# Side-chain changes in a minibinder against a nuclear transport factor 2 family protein

The target is a nuclear transport factor 2 family protein from Bacteroidota.

Target sequence: METQVKNQEVESFNEYTAIAEALQPYLDAARTGNGSGMRSVWFDHAHIVGSLDGNFINVDAQAFANFIDEVGGSPNVQARIVSIDYAGRAASARVEFLDWGGVRYTDFFVLYKQDGQWKISGKVYDSHDRN

Starting minibinder sequence: MRPADLDNPDDLDEAEDILRKALRAGFPEDDAVYLASHLFWRRSADRSPAGLERIVRVVREMLPRILAERQ

Folding the sequences together gives this model.
């Protein structure tokens, strides 16, 4: 009984870690501009919907990755994964960005675990006032 | 710090560069125009809706030449 509870706690801790690790190439790309490095963490169908200054943006994740390759990174960006939640093979995460291209963002990710690997299915975001 | 200005050729060149990069990356044309316009607008002194509309008009007018070059 106690050993099973400890194993479940370790497995749950490992899942939160795996989800955070799946997000890292995206967070790194914000700093470095390595959009190519984040392509594999997205499903092919993955899509980004959000608002920049109240105006709707609607692009696929691969186009966004290409754009990051083109424009480069924000060396001083700060990113914090502020929550991760999962149930079975489904997960969500909230990330707060400060100074990504001078903009503060709140990103909500949805993820699915396929063949043992967490991948991003979508992102919905909003932008805040200038820093 | 100097705000972005539609009368400054360097600021317009930056907006055009962003537009070209977004199009090359695969953004739909409207999204590319809005992205470049908003990034200009966030740096400008006039952050009114009318100011944004003016910038969007100027940036959208860049499209025909840029699209013709992409053959």
């Amino acid at each position: 009984m106690e050993t099973q509870v400890k194993n479940q706690e370790v497995e749950s801790f490992n899942e939160y870690t795996a989800i955070a690790e799946a997000l890292q190439p995206y967070l790194d790309a914000a700093r470095t501009g390595n959009g190519s490095g984040m392509r594999s963490v997205w499903f092919d169908h993955a899509h980004i919907v959000g608002s920049l200054d109240g105006n709707f943006i609607n692009v696929d994740a691969q186009a966004f990755a290409n754009f990051i390759d083109e424009v480069g990174g924000s060396p001083n960006v700060q990113a914090r994964i502020v929550s991760i939640d999962y149930a079975g093979r489904a997960a969500s995460a909230r990330v707060e960005f400060l100074d990504w291209g001078g903009v503060r963002y709140t990103d909500f990710f949805v993820l699915y675990k396929q063949d043992g690997q967490w991948k991003i299915s979508g992102k919905v975001y909003d932008s805040h006032d200038r820093n | 710090m100097r705000p972005a200005d539609l009368d400054n050729p360097d600021d317009l060149d930056e907006a055009e560069d962003i537009l070209r990069k977004a199009l090359r990356a695969g953004f739909p044309e409207d999204d590319a125009v809005y992205l470049a316009s908003h990034l200009f607008w966030r740096r400008s002194a006039d952050r009114s809706p009318a100011g944004l509309e003016r910038i969007v008009r100027v940036v959208r007018e860049m499209l025909p030449r840029i699209l013709a070059e992409r053959q």

All structures and changes in binding described here are computed predictions, and none has been confirmed by measurement.

## 1. I to V at position 18

The change removes one carbon from the binder's I18, in helix 1. The starting design cannot be placed reliably on the target, so this residue's partners are unknown. Applied to this binder, valine is predicted to be roughly neutral for binding. The variant's placement is also uncertain, and the starting design remains the running best.

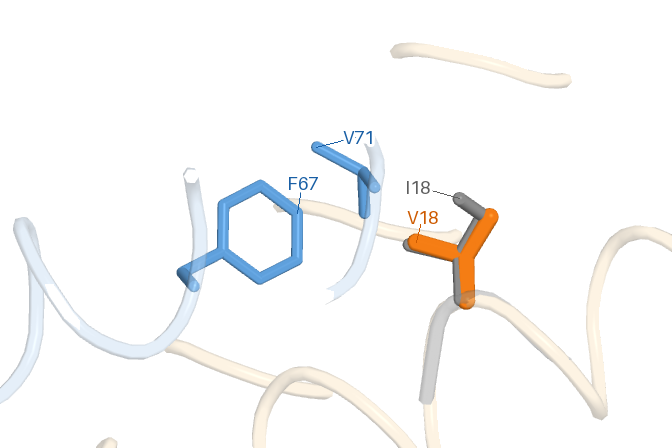
I to V at position 18, with the old side chain in gray, the new one in orange and target residues F67 and V71 in blue. These views use one predicted model apiece and draw its polar contacts as dashes; the text goes by what most predictions agree on, which may be fewer bonds.

## 2. R to Y at position 43

An aromatic ring replaces the positively charged R43 of binder helix 2, whose contacts are likewise undefined. The variant shows reduced predicted binding. It has no dependable position on the target either, so contacts cannot explain the loss. Arginine stays.

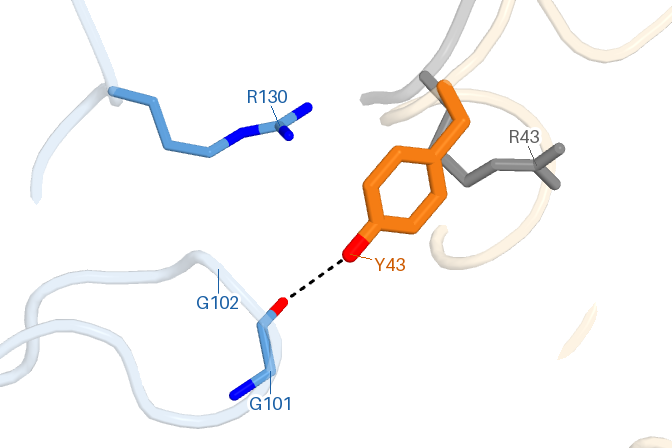
R to Y at position 43, with target residues G101, G102 and R130.

## 3. A to L at position 25

Leucine adds hydrophobic bulk at the binder's A25, a helix 1 residue with no assignable partner in the starting design. The variant is expected to bind more weakly than the running best. The complex remains ill-defined, which leaves the cause open, and the change is dropped.

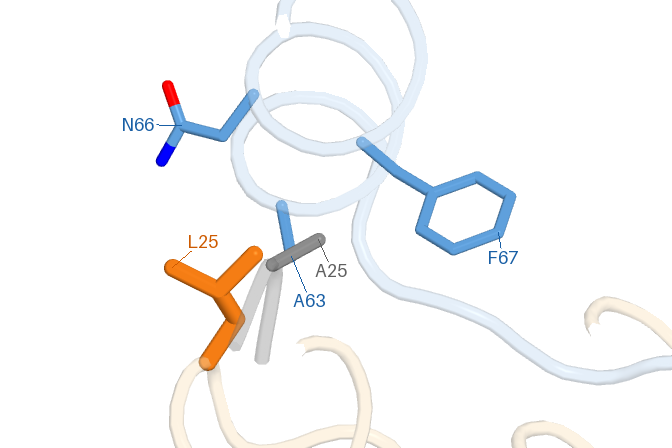
A to L at position 25, with target residues A63, N66 and F67.

## 4. L to M at position 39

The branched L39 of binder helix 2, also without known contacts, becomes an unbranched, more flexible methionine. The change is predicted to be highly beneficial for binding, and the variant becomes the running best.

The binder now takes a defined position, in which M39 only grazes the target's F67. So light a contact hardly explains so large a gain. Methionine may instead help the binder's helices settle into a shape that fits the target.

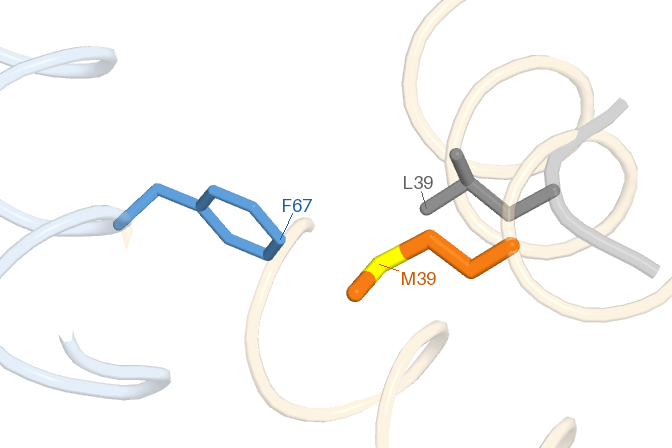
L to M at position 39, with target residue F67.

## 5. Y to T at position 34

Threonine replaces the binder's Y34, which lies in helix 2 against the target's strand residues N55 and I57. The variant shows reduced binding in the model and is set aside. T34 keeps both partners, but the binder's R42 loses contact with the target's G101. A small, beta-branched residue probably covers the strand less well and may unsettle the helix.

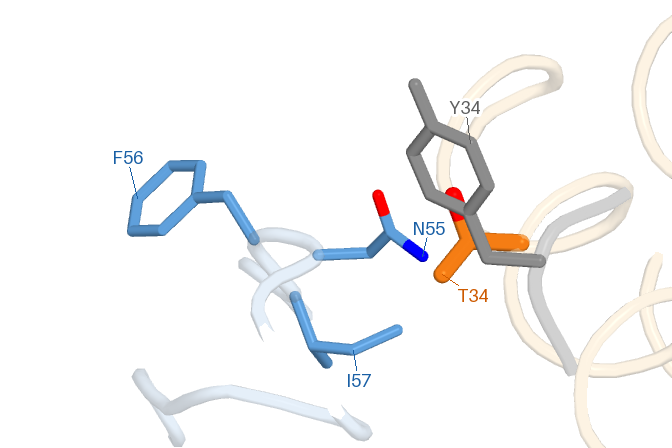
Y to T at position 34, with target residues N55, F56 and I57.

## 6. Y to W at position 34

The same tyrosine, resting on the target's N55 and I57, becomes tryptophan. This variant is expected to bind far more weakly than the running best, and it can no longer be placed with confidence. Since a smaller and a larger residue both fare worse, the site appears to suit the dimensions of tyrosine, which is retained.

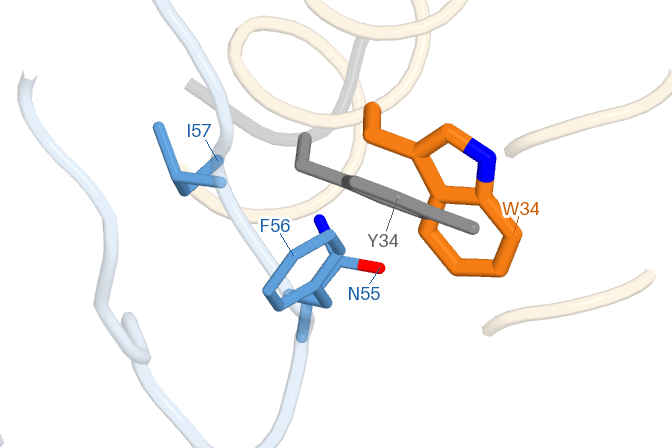
Y to W at position 34, with target residues N55, F56 and I57.

## 7. L to K at position 52

Lysine replaces the binder's L52, a helix 3 residue in marginal contact with the target's D53 and N55. The change is predicted to benefit binding greatly and joins M39 in the running best.

K52 sits against the target's D53. In helix 2, the binder's L35 gains contact with the target's own L52, while the binder's H38 meets the target's V103 and hydrogen-bonds to its Y105. A positive side chain plausibly suits the acidic D53 better than leucine does, although no salt bridge is modelled. The added contacts suggest that helix 2 also seats more closely.

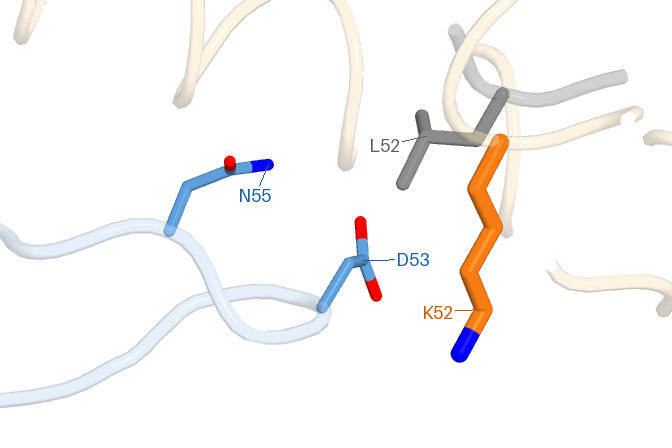
L to K at position 52, with target residues D53 and N55.

## 8. K to R at position 21

The binder's K21, in helix 1, leans on E70 in a target helix, and arginine preserves its charge. The variant shows reduced computed binding, so lysine stays. R21 maintains the contact and adds a hydrogen bond to the backbone of E70. These contacts do not explain the decline, but they illustrate that an extra hydrogen bond need not improve a design.

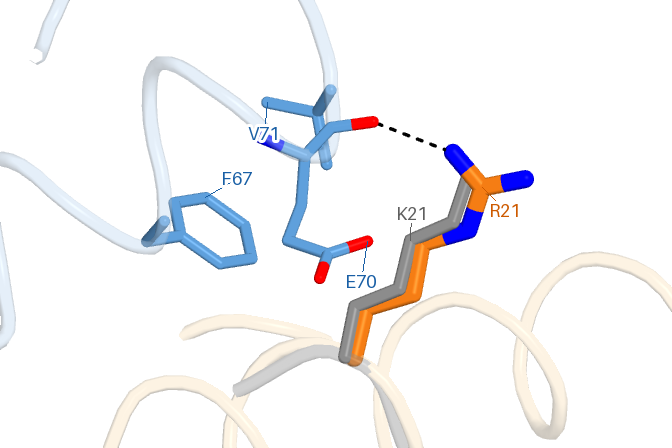
K to R at position 21, with target residues F67, E70 and V71.

## 9. W to F at position 41

Phenylalanine replaces W41 of binder helix 2, which touches the target's loop residues D53 and R130 and hydrogen-bonds to R130 through its backbone. Binding is expected to be weaker than that of the running best, and tryptophan is kept.

F41 reaches only D53, and the binder's S44 and R47 also lose their hydrogen bonds with R130. The broader indole ring probably holds this target arginine where the neighboring binder residues can engage it.

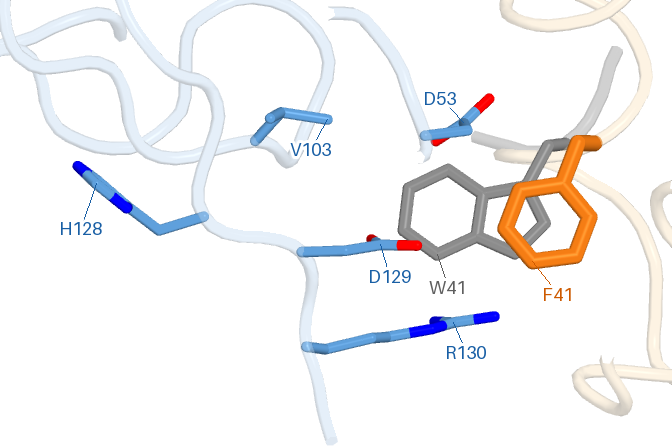
W to F at position 41, with target residues D53, V103, H128, D129 and R130.

## 10. K to Y at position 21

Tyrosine takes the place of the binder's K21, beside the target's E70. Applied to this binder, the change is predicted to be severely detrimental to binding and is discarded. The model yields no trustworthy arrangement of the two chains. A rigid, neutral ring is presumably a poor substitute for a flexible cation next to glutamate.

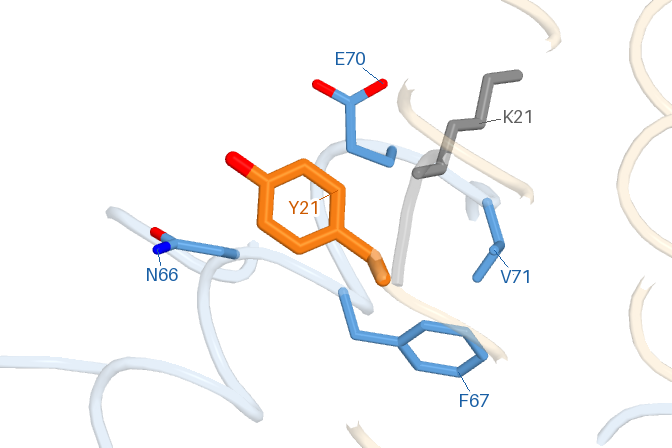
K to Y at position 21, with target residues N66, F67, E70 and V71.

## 11. A to F at position 22

The change adds a phenyl ring to the binder's A22, which rests in helix 1 against the target's F67. The variant shows sharply reduced predicted binding and loses its defined position on the target. The likely reason is crowding, since a space that fits a methyl group may not admit a ring. Alanine remains.

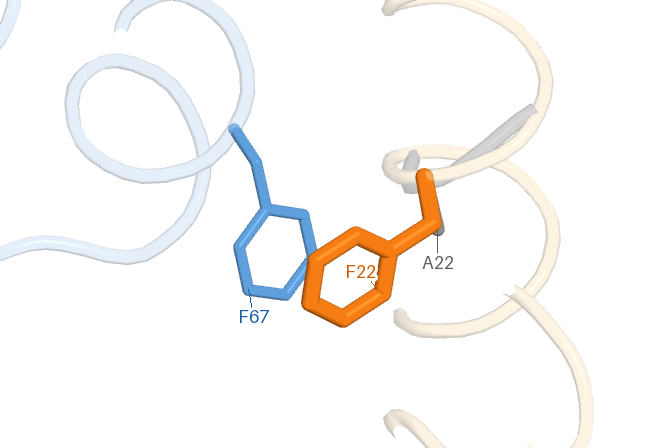
A to F at position 22, with the variant overlaid on the earlier design's pose and target residue F67 drawn.

## 12. A to V at position 22

Valine is a more modest enlargement of the same alanine facing the target's F67. The variant is expected to bind far more weakly than the running best and is not carried forward. Its placement is again unreliable. Together, the two substitutions suggest a strict size limit, perhaps compounded here by valine's lower preference for helices.

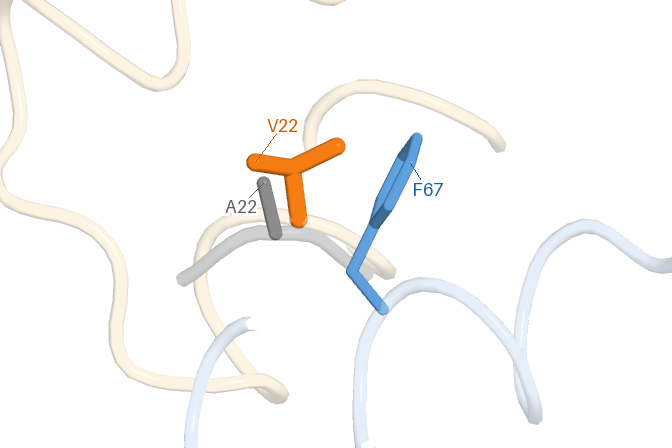
A to V at position 22, with target residue F67.

## 13. K to P at position 21

The binder's K21, in contact with the target's E70, becomes proline. The change is predicted to be highly detrimental to binding, and the running best stands.

P21 touches the target's E70 and V71, but the binder loses the hydrogen bonds from its A25 to target N66 and from its H38 to target Y105. Its M39 also parts from target F67. Proline lacks the amide hydrogen that a helix needs, so a distortion of helix 1 probably spreads across the interface.

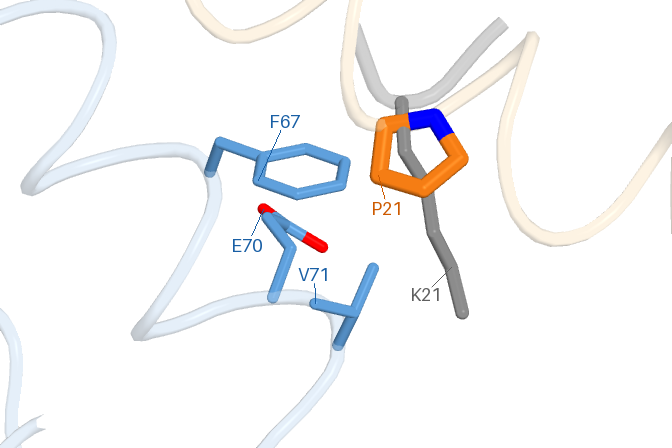
K to P at position 21, with target residues F67, E70 and V71.

## 14. P to K at position 28

Lysine replaces P28, a binder loop residue that just brushes the target's N58 and V59. The variant shows essentially unchanged modelled binding and is not adopted. K28 skims only N58, and the binder's D31 loses contact with the target's I57. This edge of the interface appears to tolerate some rearrangement.

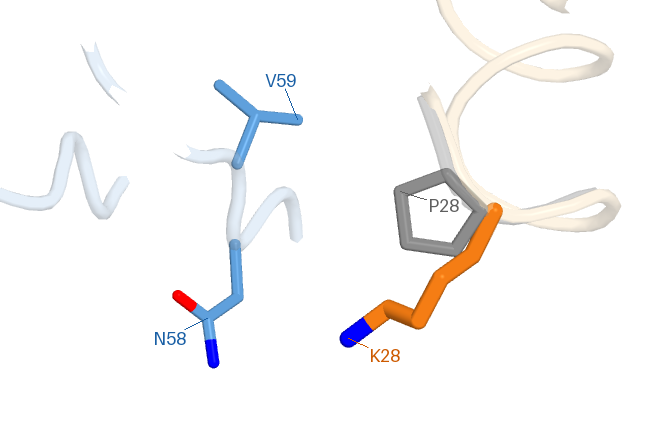
P to K at position 28, with target residues N58 and V59.

## 15. L to A at position 35

The change trims L35 of binder helix 2, which contacts the target's L52 and F67, to a methyl group. The variant is expected to bind more strongly than the running best and takes its place.

A35 retains only the contact with F67, while the binder's M39 no longer lies against that ring. Lost contacts do not in themselves explain a gain. One possibility is that leucine overfills the space and alanine relieves the strain.

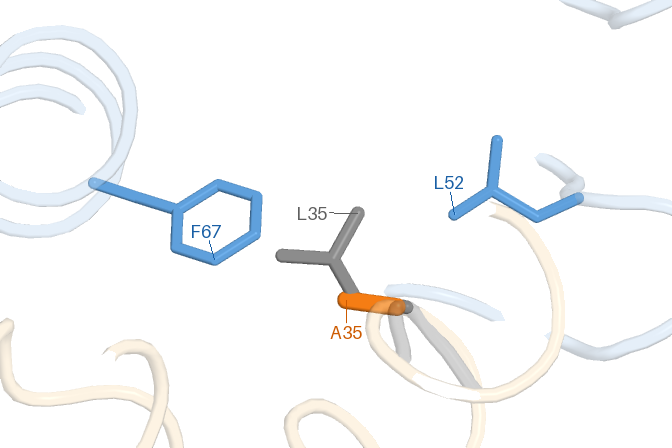
L to A at position 35, with target residues L52 and F67.

## 16. A to R at position 35

Arginine replaces the binder's new A35, next to the target's F67. The change is predicted to be detrimental to binding, so alanine is carried forward.

R35 reaches the target's L52 as well as F67, but the binder's H38 loses its hydrogen bond to target Y105 and its M39 leaves target V71. Leucine and arginine both fare worse than alanine, which points to limited room. Placing a charge among hydrophobic residues may add to the cost.

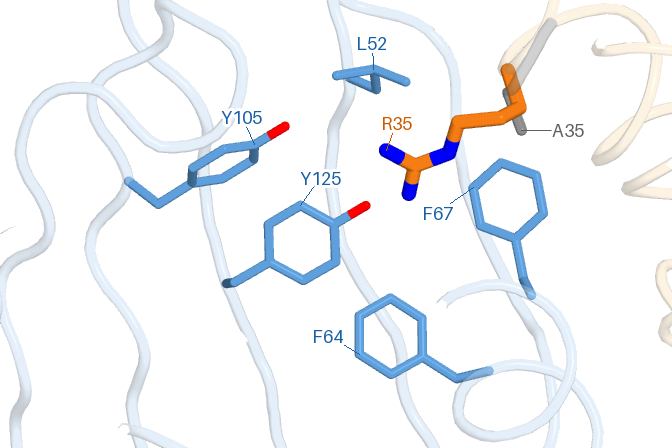
A to R at position 35, with target residues L52, F64, F67, Y105 and Y125.

## 17. R to V at position 47

Valine replaces the binder's loop residue R47, which forms a salt bridge with the target's D129. R47 also lies against the target's R130 and hydrogen-bonds to its backbone, bringing like charges close. The variant shows about the same predicted binding, and the running best keeps arginine.

V47 makes only glancing contact with R130. Relief from repulsion may offset the lost attractions, or these polar contacts may contribute little in competition with water.

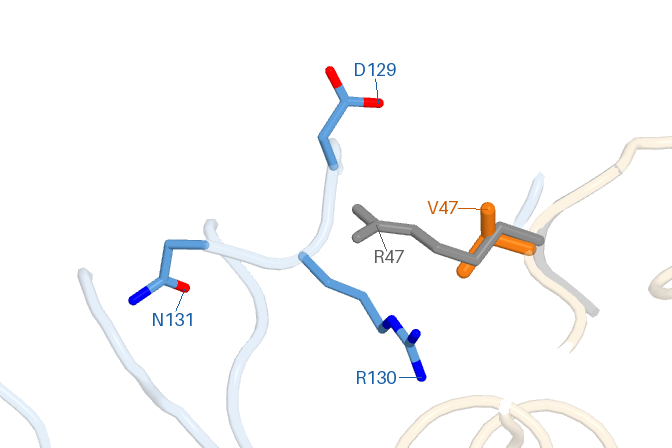
R to V at position 47, with target residues D129, R130 and N131.

## 18. R to H at position 42

Histidine replaces R42 of binder helix 2, which touches the target's G101 and hydrogen-bonds to its Y105 and, through the binder backbone, its R130. The variant is expected to bind more weakly than the running best and is dropped.

H42 keeps only the backbone bond. The binder's W41 loses its hold on target R130 and its M39 leaves target V71, although its K52 gains a hydrogen bond to the backbone of target D53. Histidine is probably too short to reach arginine's partners, which loosens the neighboring part of the helix.

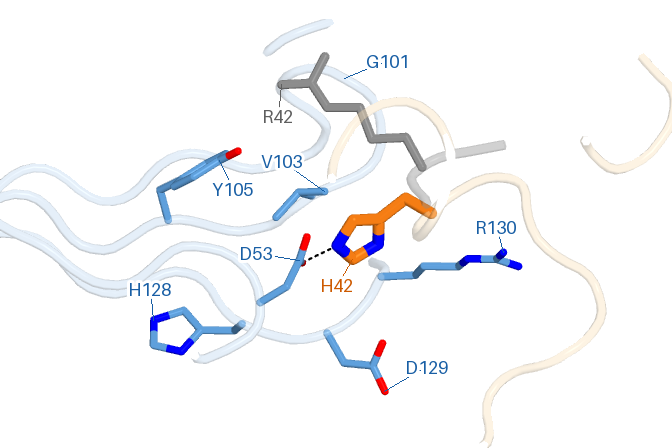
R to H at position 42, with target residues including D53, G101, Y105 and R130.

## The resulting design

The best design overall is variant 15, which carries L to A at position 35, L to M at position 39 and L to K at position 52. It has a confidently modelled interface and is predicted to bind far better than the starting design.

Final sequence: MRPADLDNPDDLDEAEDILRKALRAGFPEDDAVYAASHMFWRRSADRSPAGKERIVRVVREMLPRILAERQ

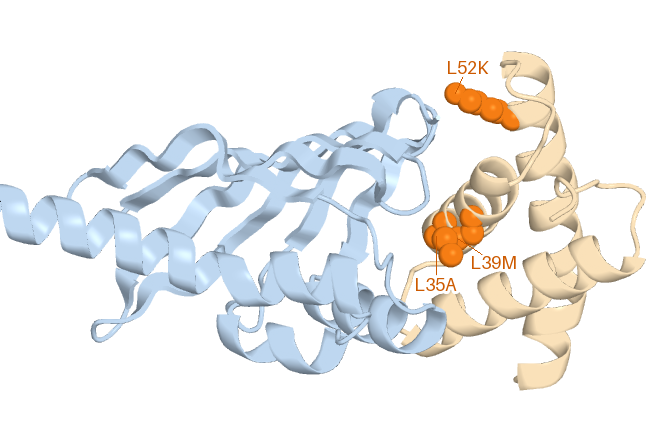
The whole final complex, with the target in pale blue, the binder in pale orange and the side chains that differ from the start as orange spheres.

## What the target wants from a binder

The predictions favor a close hydrophobic fit around the target's F67, supplied by the binder's I18, A22, A25, F27 and A35. Alanine is preferred at positions 22 and 35, and methionine over leucine at position 39, where it meets the target's V71. Nearby, the target's E70 pairs with the binder's K21 and R24, with lysine favored over arginine, tyrosine and proline at position 21.

Along binder helix 2, the predictions favor tyrosine at position 34 against the target's N55 and I57, tryptophan at 41 spanning its D53 and R130, and a long arginine at 42 reaching its G101 and Y105. The binder's H38 hydrogen-bonds to the target's D53 and Y105, although no variant tests it directly. In helix 3, lysine is strongly preferred to leucine at position 52, beside D53.

The binder's loop positions 28 and 47 each tolerate the one substitution tried. Elsewhere, the predictions argue against added bulk facing F67, proline at position 21, resized aromatic residues at 34 and 41, and a shortened side chain at 42. They appear to reward a good fit more consistently than added contacts.